Mutating a minibinder against the repressor CsoR

The target is CsoR, a copper-sensing transcriptional repressor from Veillonellaceae: MNSPTQNTLSQEEEKRLLSRLNRIEGQVRGIKNMLSQERPYTEVLIQVNAVQAAMHSFTKEMLSHYIHTAVAPELGDAAPHITTELTDLIQKALR

The starting design is an 81-residue helical minibinder: MKWKELYEEAYKEASPETRELLEEVKEELEKIEEEAGDHEEVFEEFPKIVIRSLATGKANSRRVIKQFLKILFILIKILNQ

The two are predicted to dock like this:
Amino acid sequence: MNSPTQNTLSQEEEKRLLSRLNRIEGQVRGIKNMLSQERPYTEVLIQVNAVQAAMHSFTKEMLSHYIHTAVAPELGDAAPHITTELTDLIQKALR
Amino acid sequence: MKWKELYEEAYKEASPETRELLEEVKEELEKIEEEAGDHEEVFEEFPKIVIRSLATGKANSRRVIKQFLKILFILIKILNQ
């Protein structure tokens, strides 16, 4: 019987990613409240920037998982070097 | 070294099978490059990683190429926001 090893996320990885999304959801809800309270445009835009940064962090984690599940298995002995180069580049690009 | 120069060096040494894959990669990288704007560091370094991976012979599958190109495309879209 083959294991269901094709699942892309472990339970622990899924929990971390959902936790990031829960925080982002709360931040977006906060932005909606700021609009209802007629807060200054600049205060709202600062919070929008914070949500964008949080989304970048989520994206980095998703890409790291994608690299390790979809790319690394196809690279054989080269996998550690190439995946390190990819993740380093992604961290620089999405700081 | 520019990634296109690295491409030409890898192409010269490649097997016919690897050359076919390199040609597909170059065509796709050029398309994505047109969309990337001024993100020069990502555009120079990511293609080099892809080309080097194919040149080693262990990453010659079309599946690996597709995965690399998907990652690059996602990065470009994010960076252009």

Nothing here has been made or tested, so every structure and binding effect is a prediction.

The binder lies against the target's C-terminal helices. On its helix 3, V42, E45, F46 and I49 cover target E85, L86, L89 and A93. On helix 4, F68, I71, I74, L75, I78 and L79 meet a largely hydrophobic surface that includes target L63, I67, I90 and L94. Binder R52, K58 and R63 form salt bridges with target E85, D77 and E74, respectively. Each mutant is built on the best design so far, called the reference, and compared with it.

1. The predicted change in binding for A59P, Q67K and F68L is a large increase. On helix 4, K67 trades glutamine's hydrogen bond to target Y66 for one to the target's A70 backbone and adds a salt bridge with target E74. L68 keeps only target L86 from phenylalanine's contacts, and loop residue P59 makes no lasting contact. The new charge pair plausibly helps, though it isn't tested alone. This mutant becomes the reference.

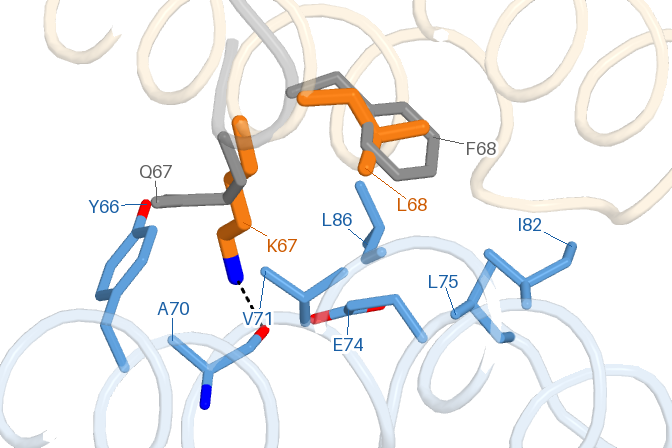
Q67K and F68L near target Y66, E74 and L86, with old side chains gray, new ones orange and target residues blue. These views use one predicted model apiece and draw its polar contacts as dashes; some don't hold up in repeat predictions, and the text doesn't count them.

2. The expected effect of V42A, S53K, L75Q and L79E on affinity is strongly detrimental. The mutant has no reliable docked position. Binder V42 and L79 ordinarily rest on target A93, and binder L75 on target I90 and L94, so shrinking one and making the others polar probably undermines this hydrophobic patch.

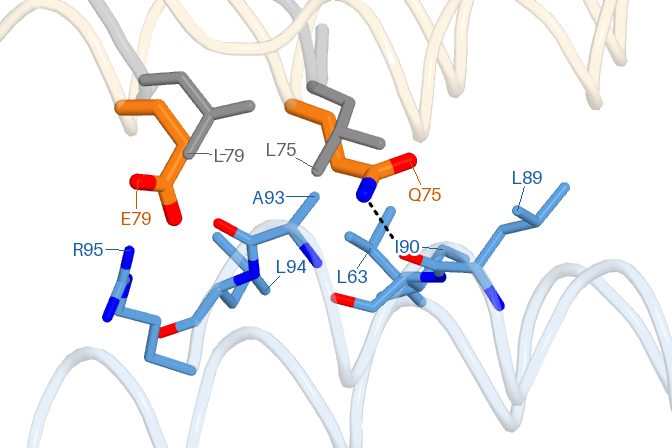
L75Q and L79E beside target I90, A93 and L94.

3. Consider V42T with K67F, which is predicted to weaken binding sharply. Again, no convincing complex emerges. Phenylalanine cannot pair with target E74 as lysine does, and threonine brings a hydroxyl to the contact with target A93. Either could contribute.

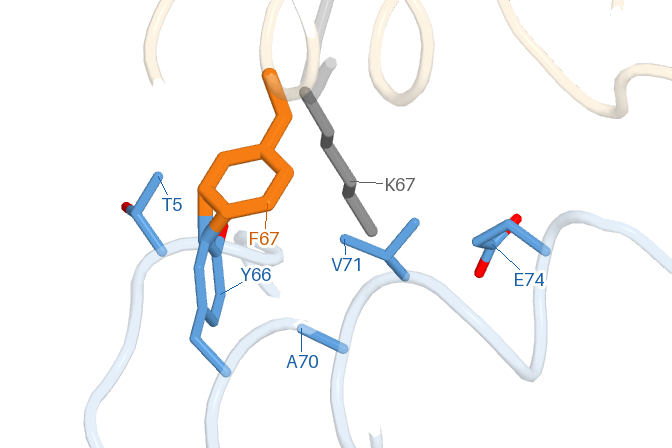
K67F beside target Y66, V71 and E74.

4. For E45Y, F46V and K58Y, computed binding falls steeply. The binder's placement becomes uncertain. In the reference, its E45 and F46 cover target L89, with F46 also reaching target L86, while K58 only grazes the target. Valine may be too short to replace the ring.

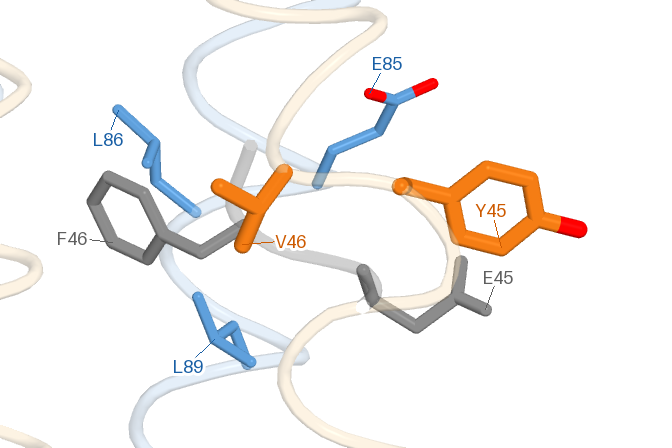
F46V and E45Y near target L86 and L89.

5. The modelled effect of E41Q, F46M, R52K and R63Y is very unfavorable. M46 holds target L89 but loses L86. Y63 leans on target E74 without arginine's salt bridge, and binder N60 loses its hydrogen bond to that glutamate. K52 still pairs with target E85 and position 41 contributes little, so the losses around 46 and 63 seem likelier causes.

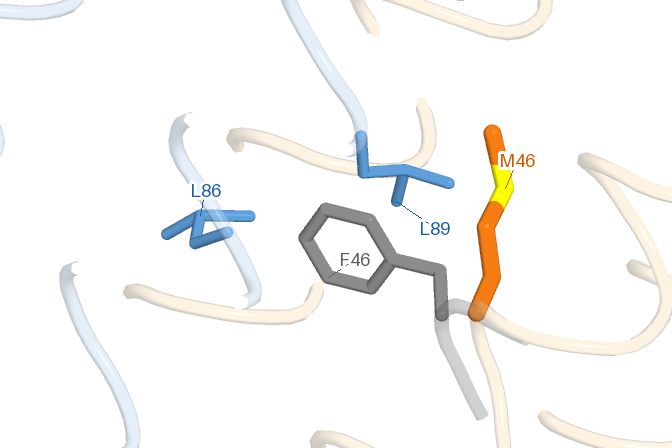
F46M beside target L86 and L89.

6. Take R52E, S53T and L75I, which together should leave predicted binding about the same. E52 replaces a salt bridge with a like charge near target E85, T53 remains peripheral, and I75 keeps target I90 but loses L94. New packing by binder I71 and I78, on target I67 and L94 respectively, may compensate. The reference stays.

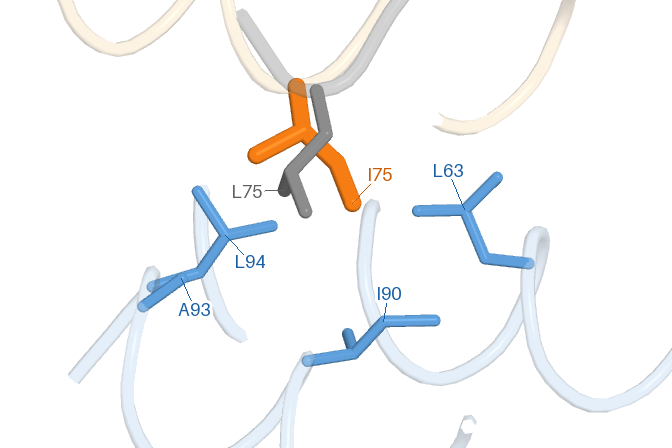
L75I near target I90 and L94.

7. With S53Y and I78T, predicted binding increases. On helix 3, serine only brushes target L75 and I82, whereas tyrosine is long enough to pack against both. On helix 4, T78 settles against target L94. Better coverage of hydrophobic surface is a reasonable explanation, though the mutations share the credit. Both enter the reference.

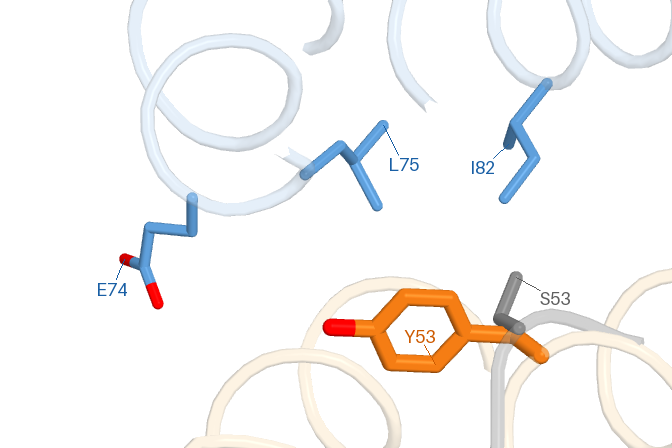
S53Y beside target L75 and I82.

8. The expected effect of E45R, R63F and K70P is a severe loss of affinity. No dependable binding arrangement is found. F63 cannot form arginine's salt bridge with target E74, and R45 reverses a charge beside target L89. Proline can disturb a helix, but nothing here singles it out.

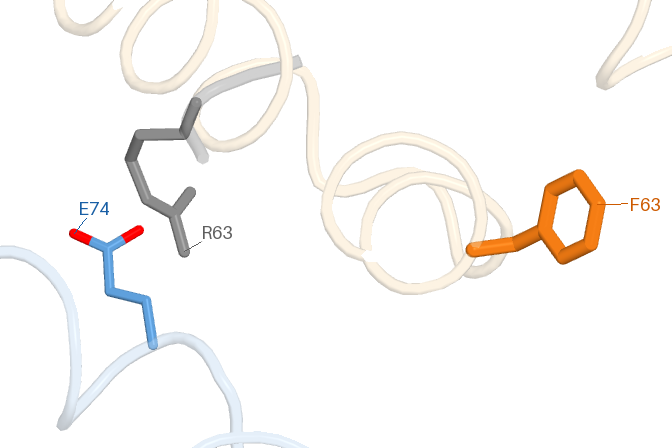
R63F beside target E74, laid onto the reference's pose.

9. Consider E5D, A55S and K67Q, which lower computed binding. Binder positions 5 and 55 stay clear of the target. Q67 keeps the hydrogen bond to the target's A70 backbone and the contact with V71, but gives up Y66 and the E74 salt bridge. Those losses may matter, though the other mutations could act indirectly.

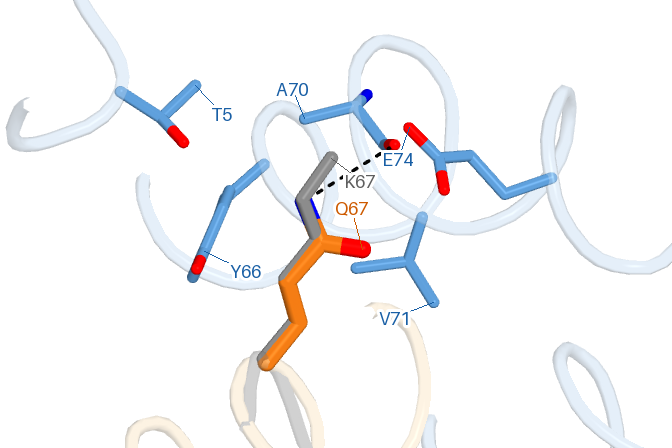
K67Q near target Y66, A70 and E74.

10. The predicted change for A36Y, K67Q and K77E is essentially none. Q67 loses the same contacts as before, while Y36 and E77 sit off the interface. Binder I74 gains target L63, but binder E41 loses a salt bridge with target K92. The contacts don't clearly explain the different outcome, which suggests lysine at 67 is not indispensable. The reference is unchanged.

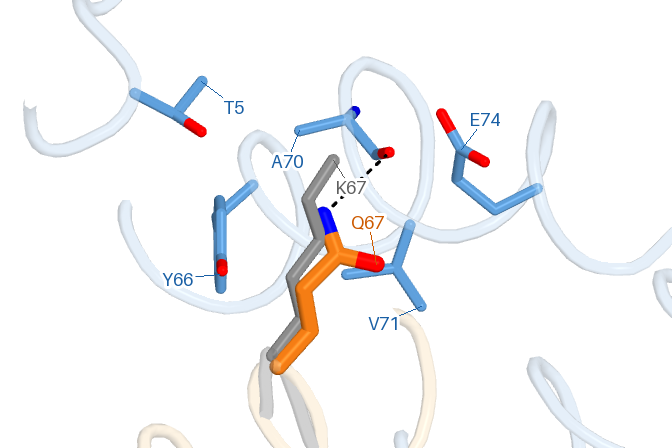
K67Q beside target A70, V71 and E74.

11. The effect of E41W, I49M and R52E on modelled affinity is detrimental. On helix 3, W41 reaches target A93, and M49 spreads onto target I82 and L86. However, the salt bridges from binder 41 to target K92 and from 52 to target E85 disappear. The added packing apparently cannot cover the combined losses, although mutant 6 tolerates R52E.

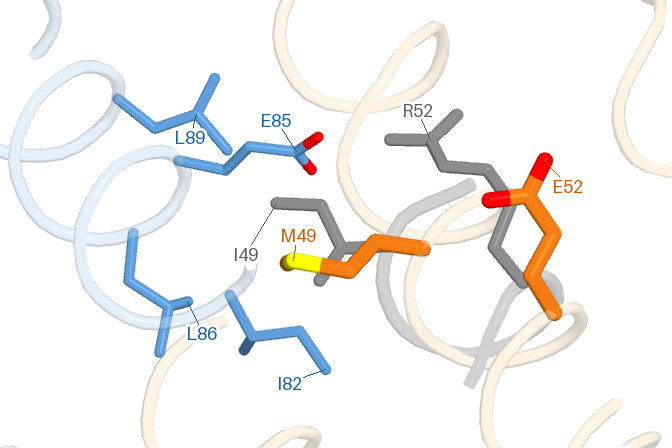
I49M and R52E near target I82, E85 and L86.

12. Now take E24F, E34K, P47L and K58G, which improve predicted binding. None of the new residues holds a contact with the target. Elsewhere, binder I49 gains target L89 and binder I74 gains target L63, while binder F46 loses target L86. The effect may be indirect: replacing proline could steady helix 3, and glycine could relax the following loop. All four join the reference.

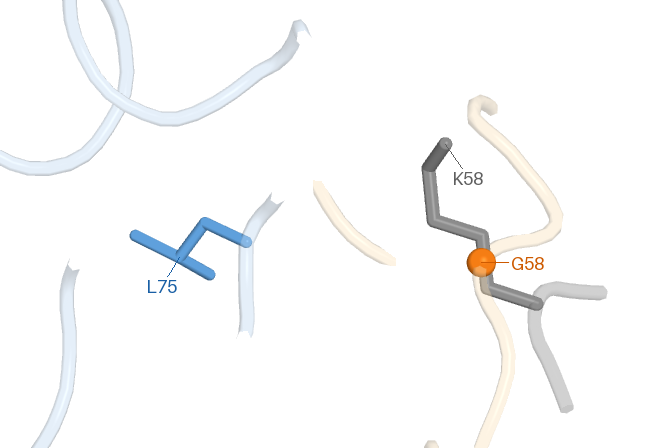
K58G near target L75.

13. For I65L and L75I, the computed change in binding is negligible. Position 65 stays out of the interface. I75 retains target L89, I90 and L94, dropping only A93, so this patch seems to accept either hydrophobic isomer. Neither mutation is kept.

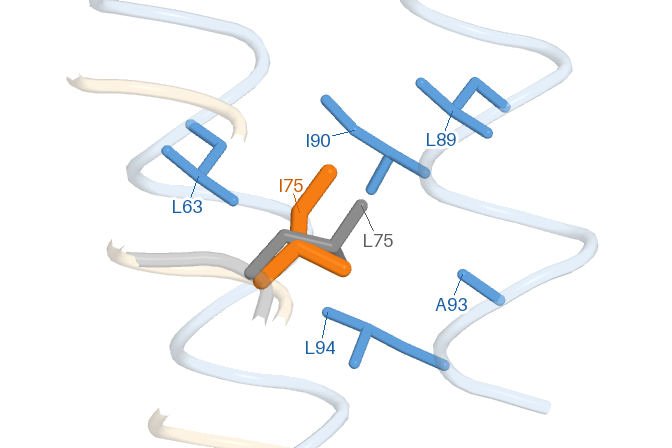
L75I among target L89, I90, A93 and L94.

14. From K70P with L75I, little effect on affinity is expected. I75 packs as in the previous mutant, and P70, like lysine, only skims target Y66. Binder K67 shifts its packing from target V71 to E74. The reference stays, but this tolerance suggests proline alone does not explain mutant 8.

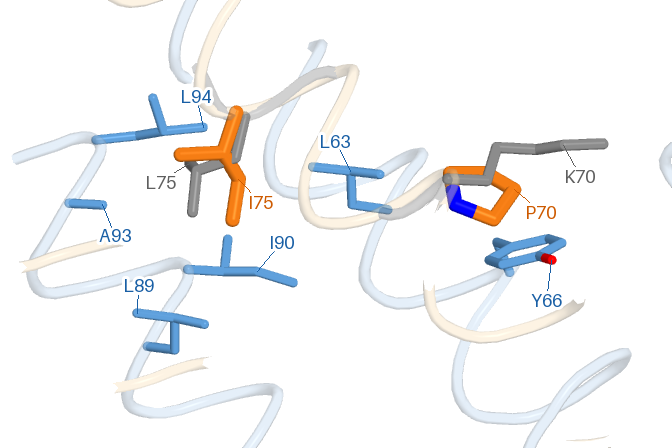
L75I and K70P near target Y66, I90 and L94.

15. Consider R63L, K67I and L79M, which are predicted to weaken binding. L63 and I67 still touch target E74 and V71, respectively, but both salt bridges to E74 vanish, along with the hydrogen bond to the target's A70 backbone. M79 loses target L94. Hydrophobic side chains appear to be poor partners for this acidic spot.

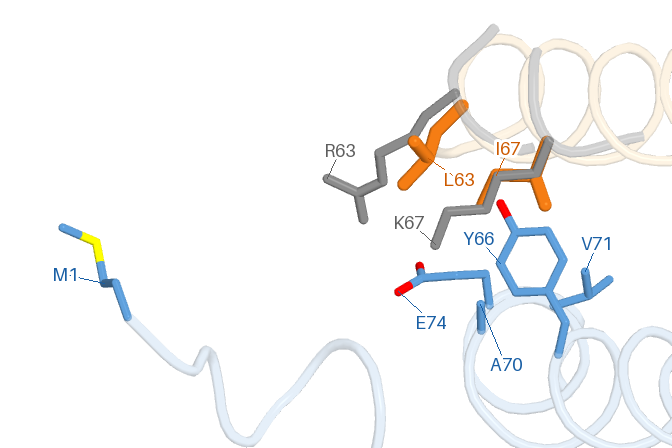
K67I and R63L near target A70, V71 and E74.

16. With I65L and K67F, predicted binding decreases. F67 lies against target Y66, V71 and E74 but makes neither the salt bridge nor the backbone hydrogen bond. Since I65L is off the interface and tolerated in mutant 13, phenylalanine is the likely cause.

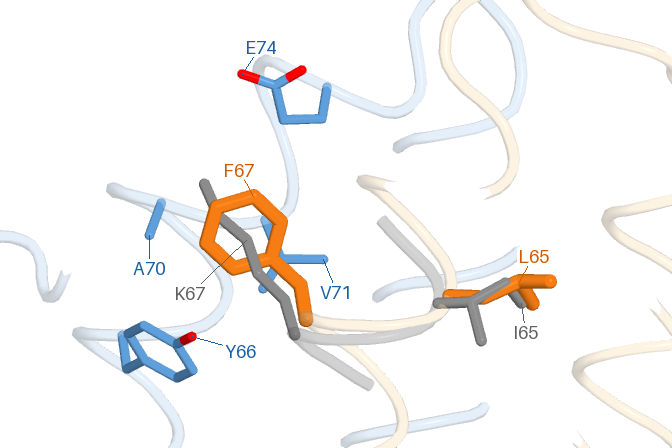
K67F beside target Y66, A70, V71 and E74.

The best design is mutant 12, which carries E24F, E34K, P47L, S53Y, K58G, A59P, Q67K, F68L and I78T. It has a confidently modelled interface and is predicted to bind far better than the start.

Its sequence is: MKWKELYEEAYKEASPETRELLEFVKEELEKIEKEAGDHEEVFEEFLKIVIRYLATGGPNSRRVIKKLLKILFILIKTLNQ

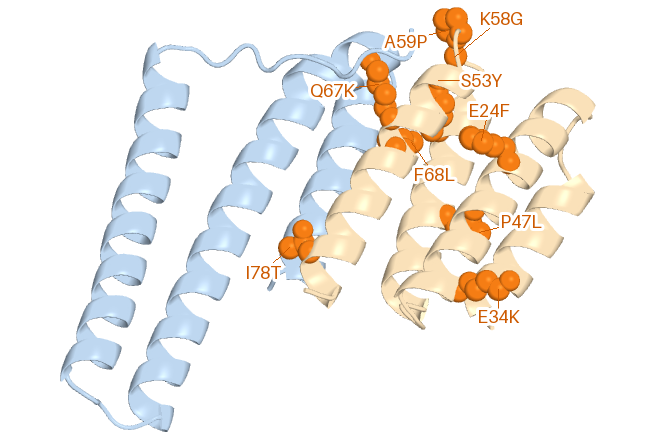
The final complex, with the target pale blue, the binder pale orange and side chains that differ from the start as orange spheres.

For this target, the predictions favor a hydrophobic face bordered by positive charge. Binder F46, I49 and L68 cover target I82, L86 and L89, while binder I71 and I74 cover target L63, Y66 and I67. Target I90, A93 and L94 suit leucine at binder positions 75 and 79, with isoleucine acceptable at 75 and threonine at 78. Tyrosine at 53 extends the interface to target L75.

Target E74 is best served by binder R63 and K67. Glutamine at 67 keeps the backbone hydrogen bond but gives mixed results. Binder R52 complements target E85, though it appears less essential.

The predictions argue against hydrophobic or aromatic residues at 63 and 67, polar residues at 75 and 79, and replacing F46, with the caveat that each was tried only alongside other mutations.